# Designing a nanobody against HisH

The target is HisH, a subunit of imidazole glycerol phosphate synthase from Bacillota.

Target sequence: MIAIIDYDAGNLKSVEKALKFIGEDAIISRDKDEILEADKVILPGVGSFGDAMSKLKKYDLVNTINDVIDKRTPFLGICLGLQLLFERSDESKGVSGLGILKGNILRIPDAPNLKIPHIGWNSLHLMNNGRLFKNIDDDEYVYFVHSYYLKAADTSIVKAVTEYSTILDVSVEKDNIFACQFHPEKSGEVGLKILKNFAEI

Starting nanobody, numbered sequentially along its chain: EVKLVESGGGLVQPGGSLRLSCAASGSIGRMHRMGWYRQTPGKQRDLVADIFSDGTINYGDSVKGRFTISRDNTKNTVYLQMNSLKPEDTAVYYCYGLFIGSGKYWGQGTQVTVSS

The predicted pose of the binder on its target:
Amino acid sequence: MIAIIDYDAGNLKSVEKALKFIGEDAIISRDKDEILEADKVILPGVGSFGDAMSKLKKYDLVNTINDVIDKRTPFLGICLGLQLLFERSDESKGVSGLGILKGNILRIPDAPNLKIPHIGWNSLHLMNNGRLFKNIDDDEYVYFVHSYYLKAADTSIVKAVTEYSTILDVSVEKDNIFACQFHPEKSGEVGLKILKNFAEI
Amino acid sequence: EVKLVESGGGLVQPGGSLRLSCAASGSIGRMHRMGWYRQTPGKQRDLVADIFSDGTINYGDSVKGRFTISRDNTKNTVYLQMNSLKPEDTAVYYCYGLFIGSGKYWGQGTQVTVSS
């Protein structure tokens, strides 16, 4: 059973449908006991960093997330869910993230003839074969929609990067914690393979 | 096209030192980061160290305090000073680079062997 954390943000139905399509049981929940008893947990998210942290606090989910990670339950952050794992974001200055991983969320730099947000398909440059990327080839395409990106403090956890304006850290893995800036639930066959790899951890 | 050329590997006794270098040439563009990964047979590559264009430096946990990465700012060359070498440091060391506008590149690898 994979629990998808529902804090009134994220493309919850799309993630649930993708998991069910690959044969995995999924539940959308904000109930602490259901989340803590799940075999794996997904934190999705869209929208602003500050609003998301406010909602996580409103629903008393910050401690639940910390407890999931402390139990060594496999945990996947998607899009904004990746960003929330870190300490802070330029999107919402003065707001602390979950602080589980070290690094900052920065605005994608402006560049000539380049639109922000980064919307669309872009290629992955794999730094090593992270567990999410088992049987995924270098330069496969996945779907992005974001204006802010991770600069990890510890490069050893970075498993994939992409280029849009600059080099963006787009997937990390540390212990039981996994995250991607792209949307695997919207990334076709490659995205489904990535979700299947997470489900099989 | 970018080309990365490593040098400085070899055989050394435990407790010894080696210095690796990696020079980038070709259509380099703007260097974002350069460094080393290492790989033992049957395992994934692990980050050893890297250095960003802004001078930020990262080390893998197993080498922190023993290895030092540095960059010659007038050349696109990075150096890895490896001190207090242990048998578990035995691996193929691959230089890597990320270059804005050019992409990701790997060197051919250089063998480091730490053995009595």

No experiment stands behind these structures or binding outcomes; all are computed predictions.

## CDR1 and CDR3 against the target's strands

Trial 1. Would His32→Ile likely compromise the binder's hold on the target?

Prediction: Yes, severely, so the starting design stays. His32, in the binder's CDR1, rests against Ile167 on a target strand. Isoleucine might seem a natural partner for another isoleucine, yet no reliable binding pose emerges. Histidine's flat shape or its polar nitrogens may matter more here than added hydrophobicity.

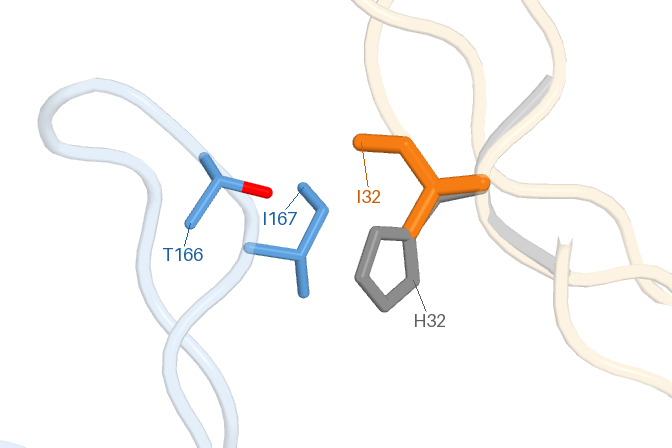
His32→Ile laid onto the earlier pose near target Thr166 and Ile167, with the old side chain gray, the new one orange and target residues blue. The close-ups each come from a single predicted structure, whose polar contacts are dashed; a bond that most other predictions lack is treated as absent in the text.

Trial 2. After Leu98→Val, does the binder bind the target more or less avidly?

Prediction: Far less avidly, it seems, and the change is dropped. Leu98, in the binder's CDR3, fits against a hydrophobic patch made of target Met127, Val161 and Ile167. With valine, the complex cannot be modelled with confidence. Valine is just as nonpolar but a carbon shorter, so it probably cannot reach across the patch.

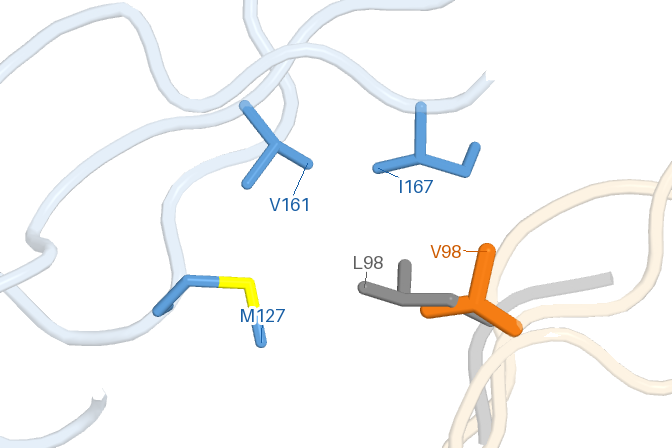
Leu98→Val overlaid on the earlier pose, with target Met127, Val161 and Ile167.

Trial 3. Will Phe99→Ile let the binder engage the target more strongly?

Prediction: No, much less strongly, so phenylalanine stays. This CDR3 residue only grazes target Glu163, yet the variant finds no convincing pose. So faint a contact does not explain the loss. The ring may instead support the shape of the binder's own loop.

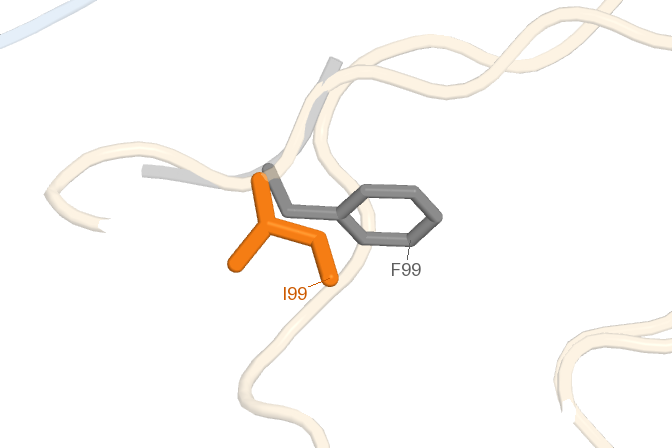
Phe99→Ile superimposed on the earlier pose, with no target residue near enough to draw.

Trial 4. Would Lys104→Pro likely loosen the binder's grip?

Prediction: Unlikely; the grip probably stays about the same, and the change is not adopted. The binder's CDR3 lysine lies against target His125, hydrogen-bonds to the backbone of Leu126 and forms a salt bridge with Asp138. Proline keeps only the His125 contact, and elsewhere binder Phe52 loses its packing on target Lys151. The lysine's polar links may be worth little because water competes for them, or proline may compensate by stiffening the loop.

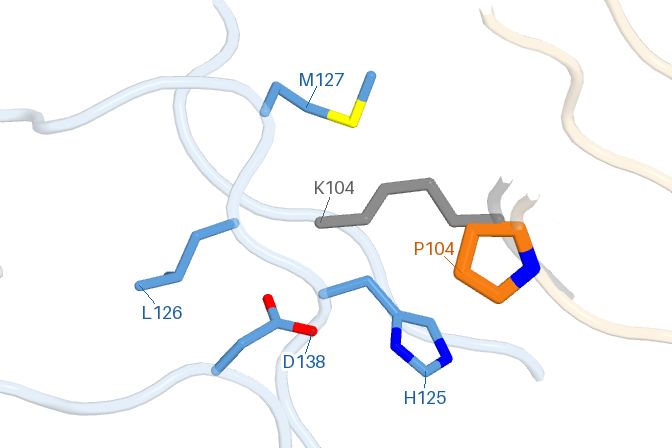
Lys104→Pro beside target His125, Leu126, Met127 and Asp138.

## The Thr155 helix and the CDR1 and CDR3 loops

Trial 5. After Asn58→Ser, does the binder bind more or less avidly?

Prediction: More avidly, it seems, and this becomes the best design so far. Asn58, in the binder's CDR2, touches and hydrogen-bonds to Thr155 in a target helix. Serine keeps the packing and bonds to that threonine's backbone, while binder Asp50 gains its own hydrogen bond to Thr155. The shorter polar side chain plausibly lets CDR2 settle more snugly against the helix. Ser58 is carried forward.

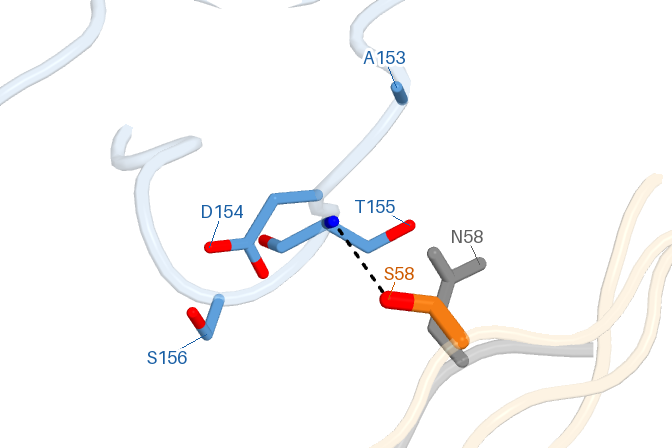
Asn58→Ser next to target Ala153, Asp154, Thr155 and Ser156.

Trial 6. Will Phe99→Val let the binder engage the target more strongly?

Prediction: No, far less strongly than the best design so far, so it is set aside. Valine brushes target Glu163 just as phenylalanine does, but binder Arg45, in the framework, loses its backbone hydrogen bond to target Asn128. That distant effect suggests a shift in how the nanobody sits. As with isoleucine, a smaller branched side chain seems a poor substitute for the ring.

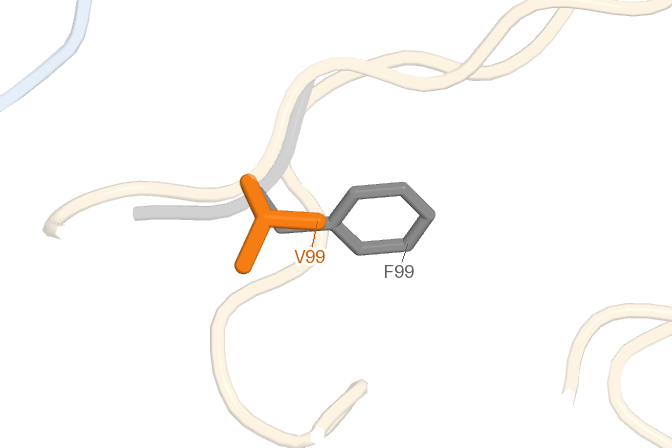
Phe99→Val, with no target residue close enough to appear.

Trial 7. Would Asp50→Gly likely compromise the binder's hold?

Prediction: Yes, likely to a large degree, and Asp50 is kept. In the best design so far, this CDR2 aspartate both presses against target Thr155 and hydrogen-bonds to it. The glycine variant yields no dependable pose. Removing the side chain presumably takes away both the polar partner and the surface that the threonine rests on.

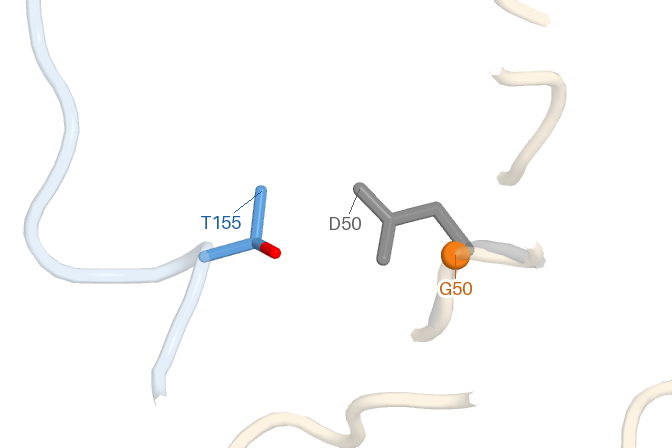
Asp50→Gly placed on the earlier pose, facing target Thr155.

Trial 8. After His32→Phe, is binding more or less avid?

Prediction: Much less avid, it appears, so histidine stays. Phenylalanine offers target Ile167 a flat ring, as the binder's histidine does, but the resulting pose is too uncertain to interpret. Flatness alone is apparently not enough. Histidine's smaller size or its ability to hydrogen-bond could be what isoleucine and phenylalanine both fail to reproduce.

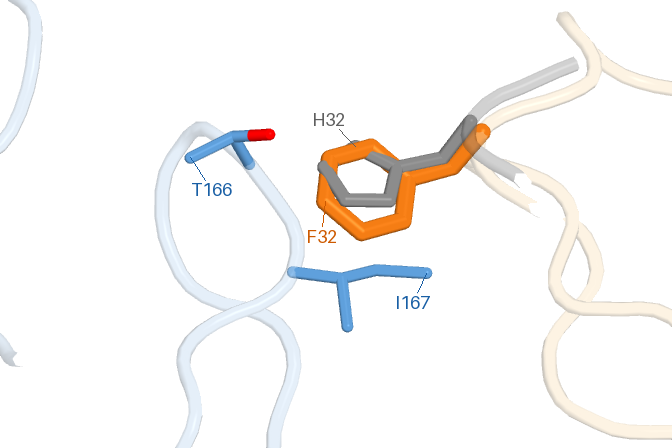
His32→Phe near target Thr166 and Ile167.

Trial 9. Will Gly101→Val let the binder engage the target more strongly?

Prediction: No, much less strongly, and glycine is retained. Binder Gly101, in CDR3, hydrogen-bonds through its backbone to target Glu163. Valine preserves that bond, so the contacts do not account for the drop. Glycine can adopt backbone angles that strain other residues, and the loop may need that freedom here.

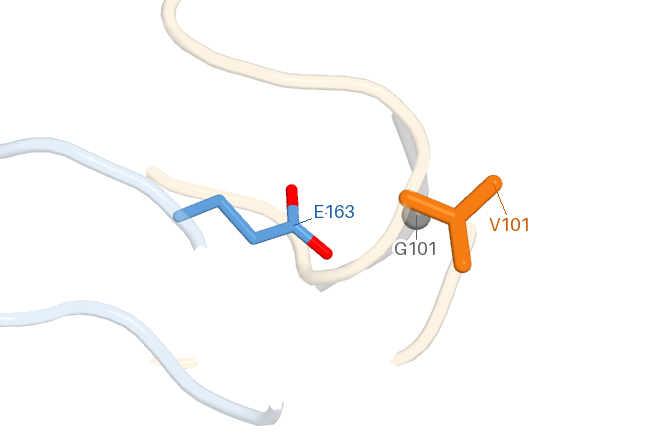
Gly101→Val alongside target Glu163.

## CDR1 and CDR2 around Lys151, Thr155 and Asp169

Trial 10. Would Asp50→Thr likely weaken the binder's hold?

Prediction: Yes, probably by a wide margin, so the change is discarded. Threonine has a hydroxyl that could in principle replace the binder aspartate's hydrogen bond to target Thr155, but no trustworthy pose results. Taken with the glycine trial, this suggests that the site favors the carboxylate's particular charge or geometry.

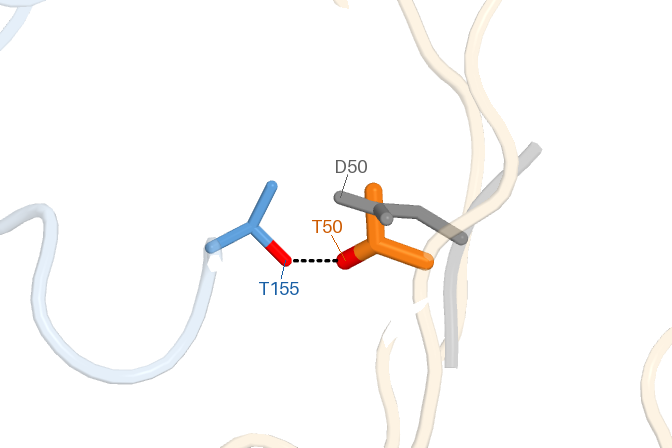
Asp50→Thr opposite target Thr155.

Trial 11. After Asp54→Glu, does the binder bind more or less avidly?

Prediction: Apparently neither; binding looks about the same, and Asp54 stays. This CDR2 residue forms a salt bridge with Lys151 on a target strand, and glutamate forms it too. A lysine is long and flexible, so it can probably meet the negative charge at either distance.

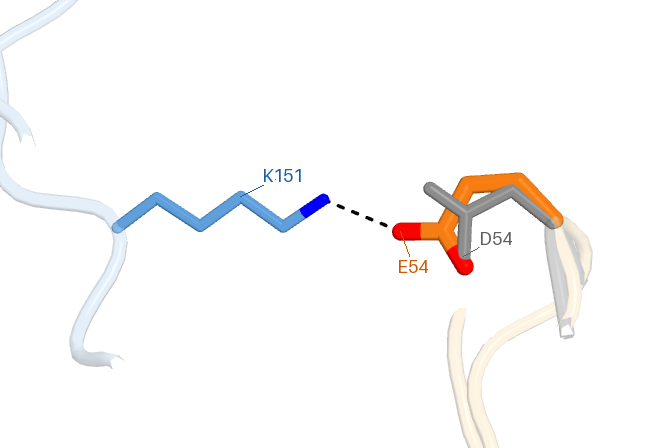
Asp54→Glu with target Lys151.

Trial 12. Will Phe52→Trp let the binder engage the target more strongly?

Prediction: No, less strongly, so it is not taken up. Phe52, in the binder's CDR2, leans on target Lys151, and tryptophan does likewise. The larger ring picks up no new partner. Its extra bulk may be awkward to accommodate on this polar stretch of the target.

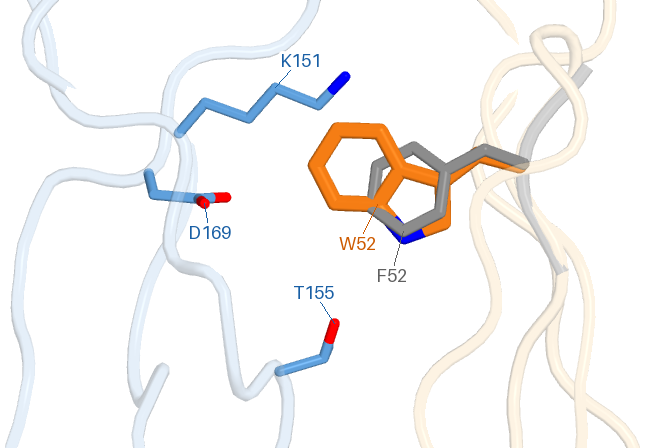
Phe52→Trp near target Lys151, Thr155 and Asp169.

Trial 13. Would His32→Tyr likely compromise the binder's grip?

Prediction: Yes, very substantially, and histidine again stays. The binder's contact with target Ile167 gives way to a complex with no well-defined pose. Tyrosine is both aromatic and able to hydrogen-bond, but it is longer and carries its polar group at the tip. All the replacements tried fit the inference that this spot prefers histidine's compact, polar ring.

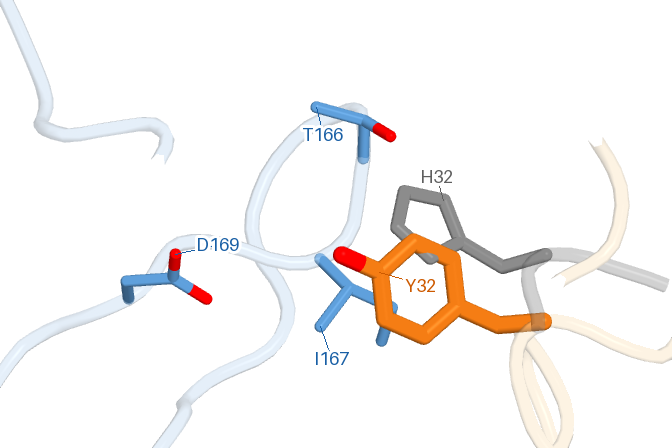
His32→Tyr near target Thr166, Ile167 and Asp169.

Trial 14. After Arg33→Ser, does the binder bind more or less avidly?

Prediction: Far less avidly, it seems, so arginine is kept. Binder Arg33, in CDR1, makes a salt bridge with Asp169 on a target strand. Serine has neither the charge nor the reach, and the variant cannot be placed reliably on the target. This ion pair, unlike the one made by binder Lys104, may help anchor the whole complex.

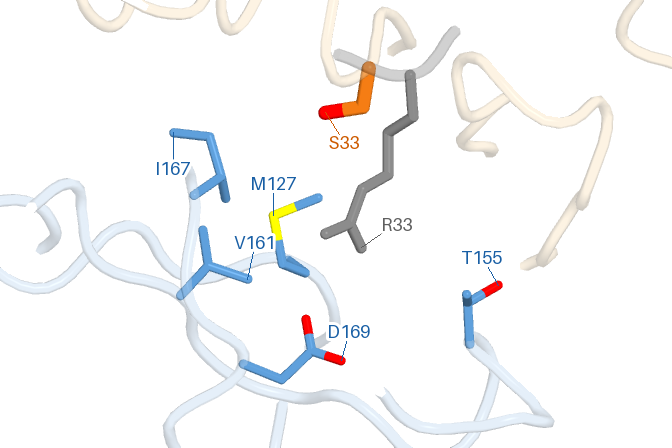
Arg33→Ser with target Met127, Thr155, Val161, Ile167 and Asp169.

Trial 15. Will Phe52→Gln let the binder engage the target more strongly?

Prediction: Yes, more strongly, and this becomes the best design so far. Where the binder's phenylalanine lies against target Lys151, glutamine only skims Lys151, Ala152 and Thr155.

The gains appear elsewhere. Binder Arg33 now rests on target Thr155, binder Gln44 hydrogen-bonds to the backbone of target Gly130, and binder Ser58 bonds to the backbone of target Ala153. Binder Leu47, meanwhile, loses its contact with Thr155. Since tryptophan fares worse here, a slimmer, flexible, polar side chain probably helps by letting its neighbours seat better.

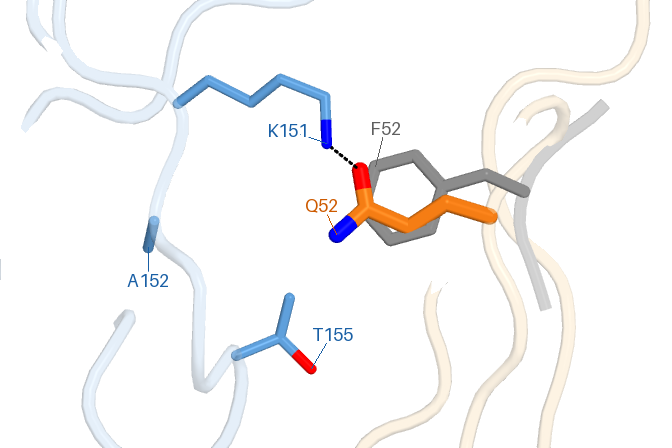
Phe52→Gln beside target Lys151, Ala152 and Thr155.

## The interface as a whole

The best design overall carries Phe52→Gln/Asn58→Ser. It is predicted to bind far better than the starting nanobody, with a confidently modelled interface.

Final sequence: EVKLVESGGGLVQPGGSLRLSCAASGSIGRMHRMGWYRQTPGKQRDLVADIQSDGTISYGDSVKGRFTISRDNTKNTVYLQMNSLKPEDTAVYYCYGLFIGSGKYWGQGTQVTVSS

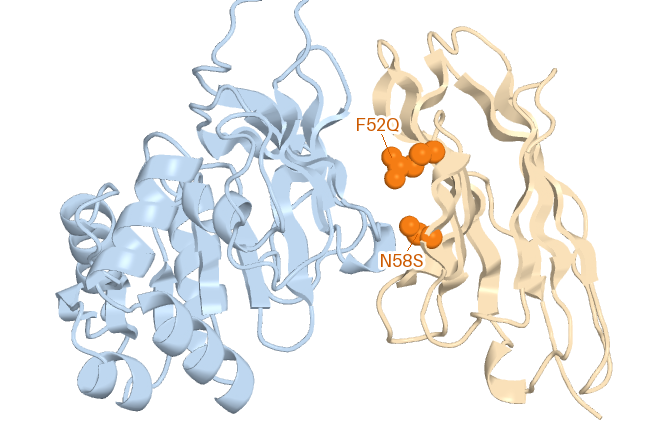
The whole final complex, with the target pale blue, the binder pale orange and the side chains that differ from the start as orange spheres.

## What this target wants from a binder

Around the target's hydrophobic patch, the predictions favor a full-length leucine at binder position 98 against Val161 and Ile167, and histidine at 32 against Ile167. Next to that patch, they favor arginine at 33 to pair with target Asp169.

Around the target's Thr155 helix, they favor polar CDR2 side chains: aspartate at 50, a small serine at 58 that can bond to the target's backbone, and glutamine rather than an aromatic ring at 52. Either aspartate or glutamate at 54 suits target Lys151. Binder position 104 also appears tolerant, accepting proline despite the lost salt bridge.

The modelled interface also includes binder Tyr37 and Tyr96 on target Met127, Leu47 on Ser156, Ile100 on Thr166, and Gln44 and Arg45 along the target loop from Asn128 to Gly130. These binder positions are untested, so their importance is unknown.

The predictions argue against shortening binder Leu98, removing the charged side chains of Arg33 or Asp50, replacing His32 with a hydrophobic or larger residue, and adding bulk at 52. They also favor keeping Phe99 and Gly101, where the branched replacements tried are very costly, perhaps because these residues shape CDR3.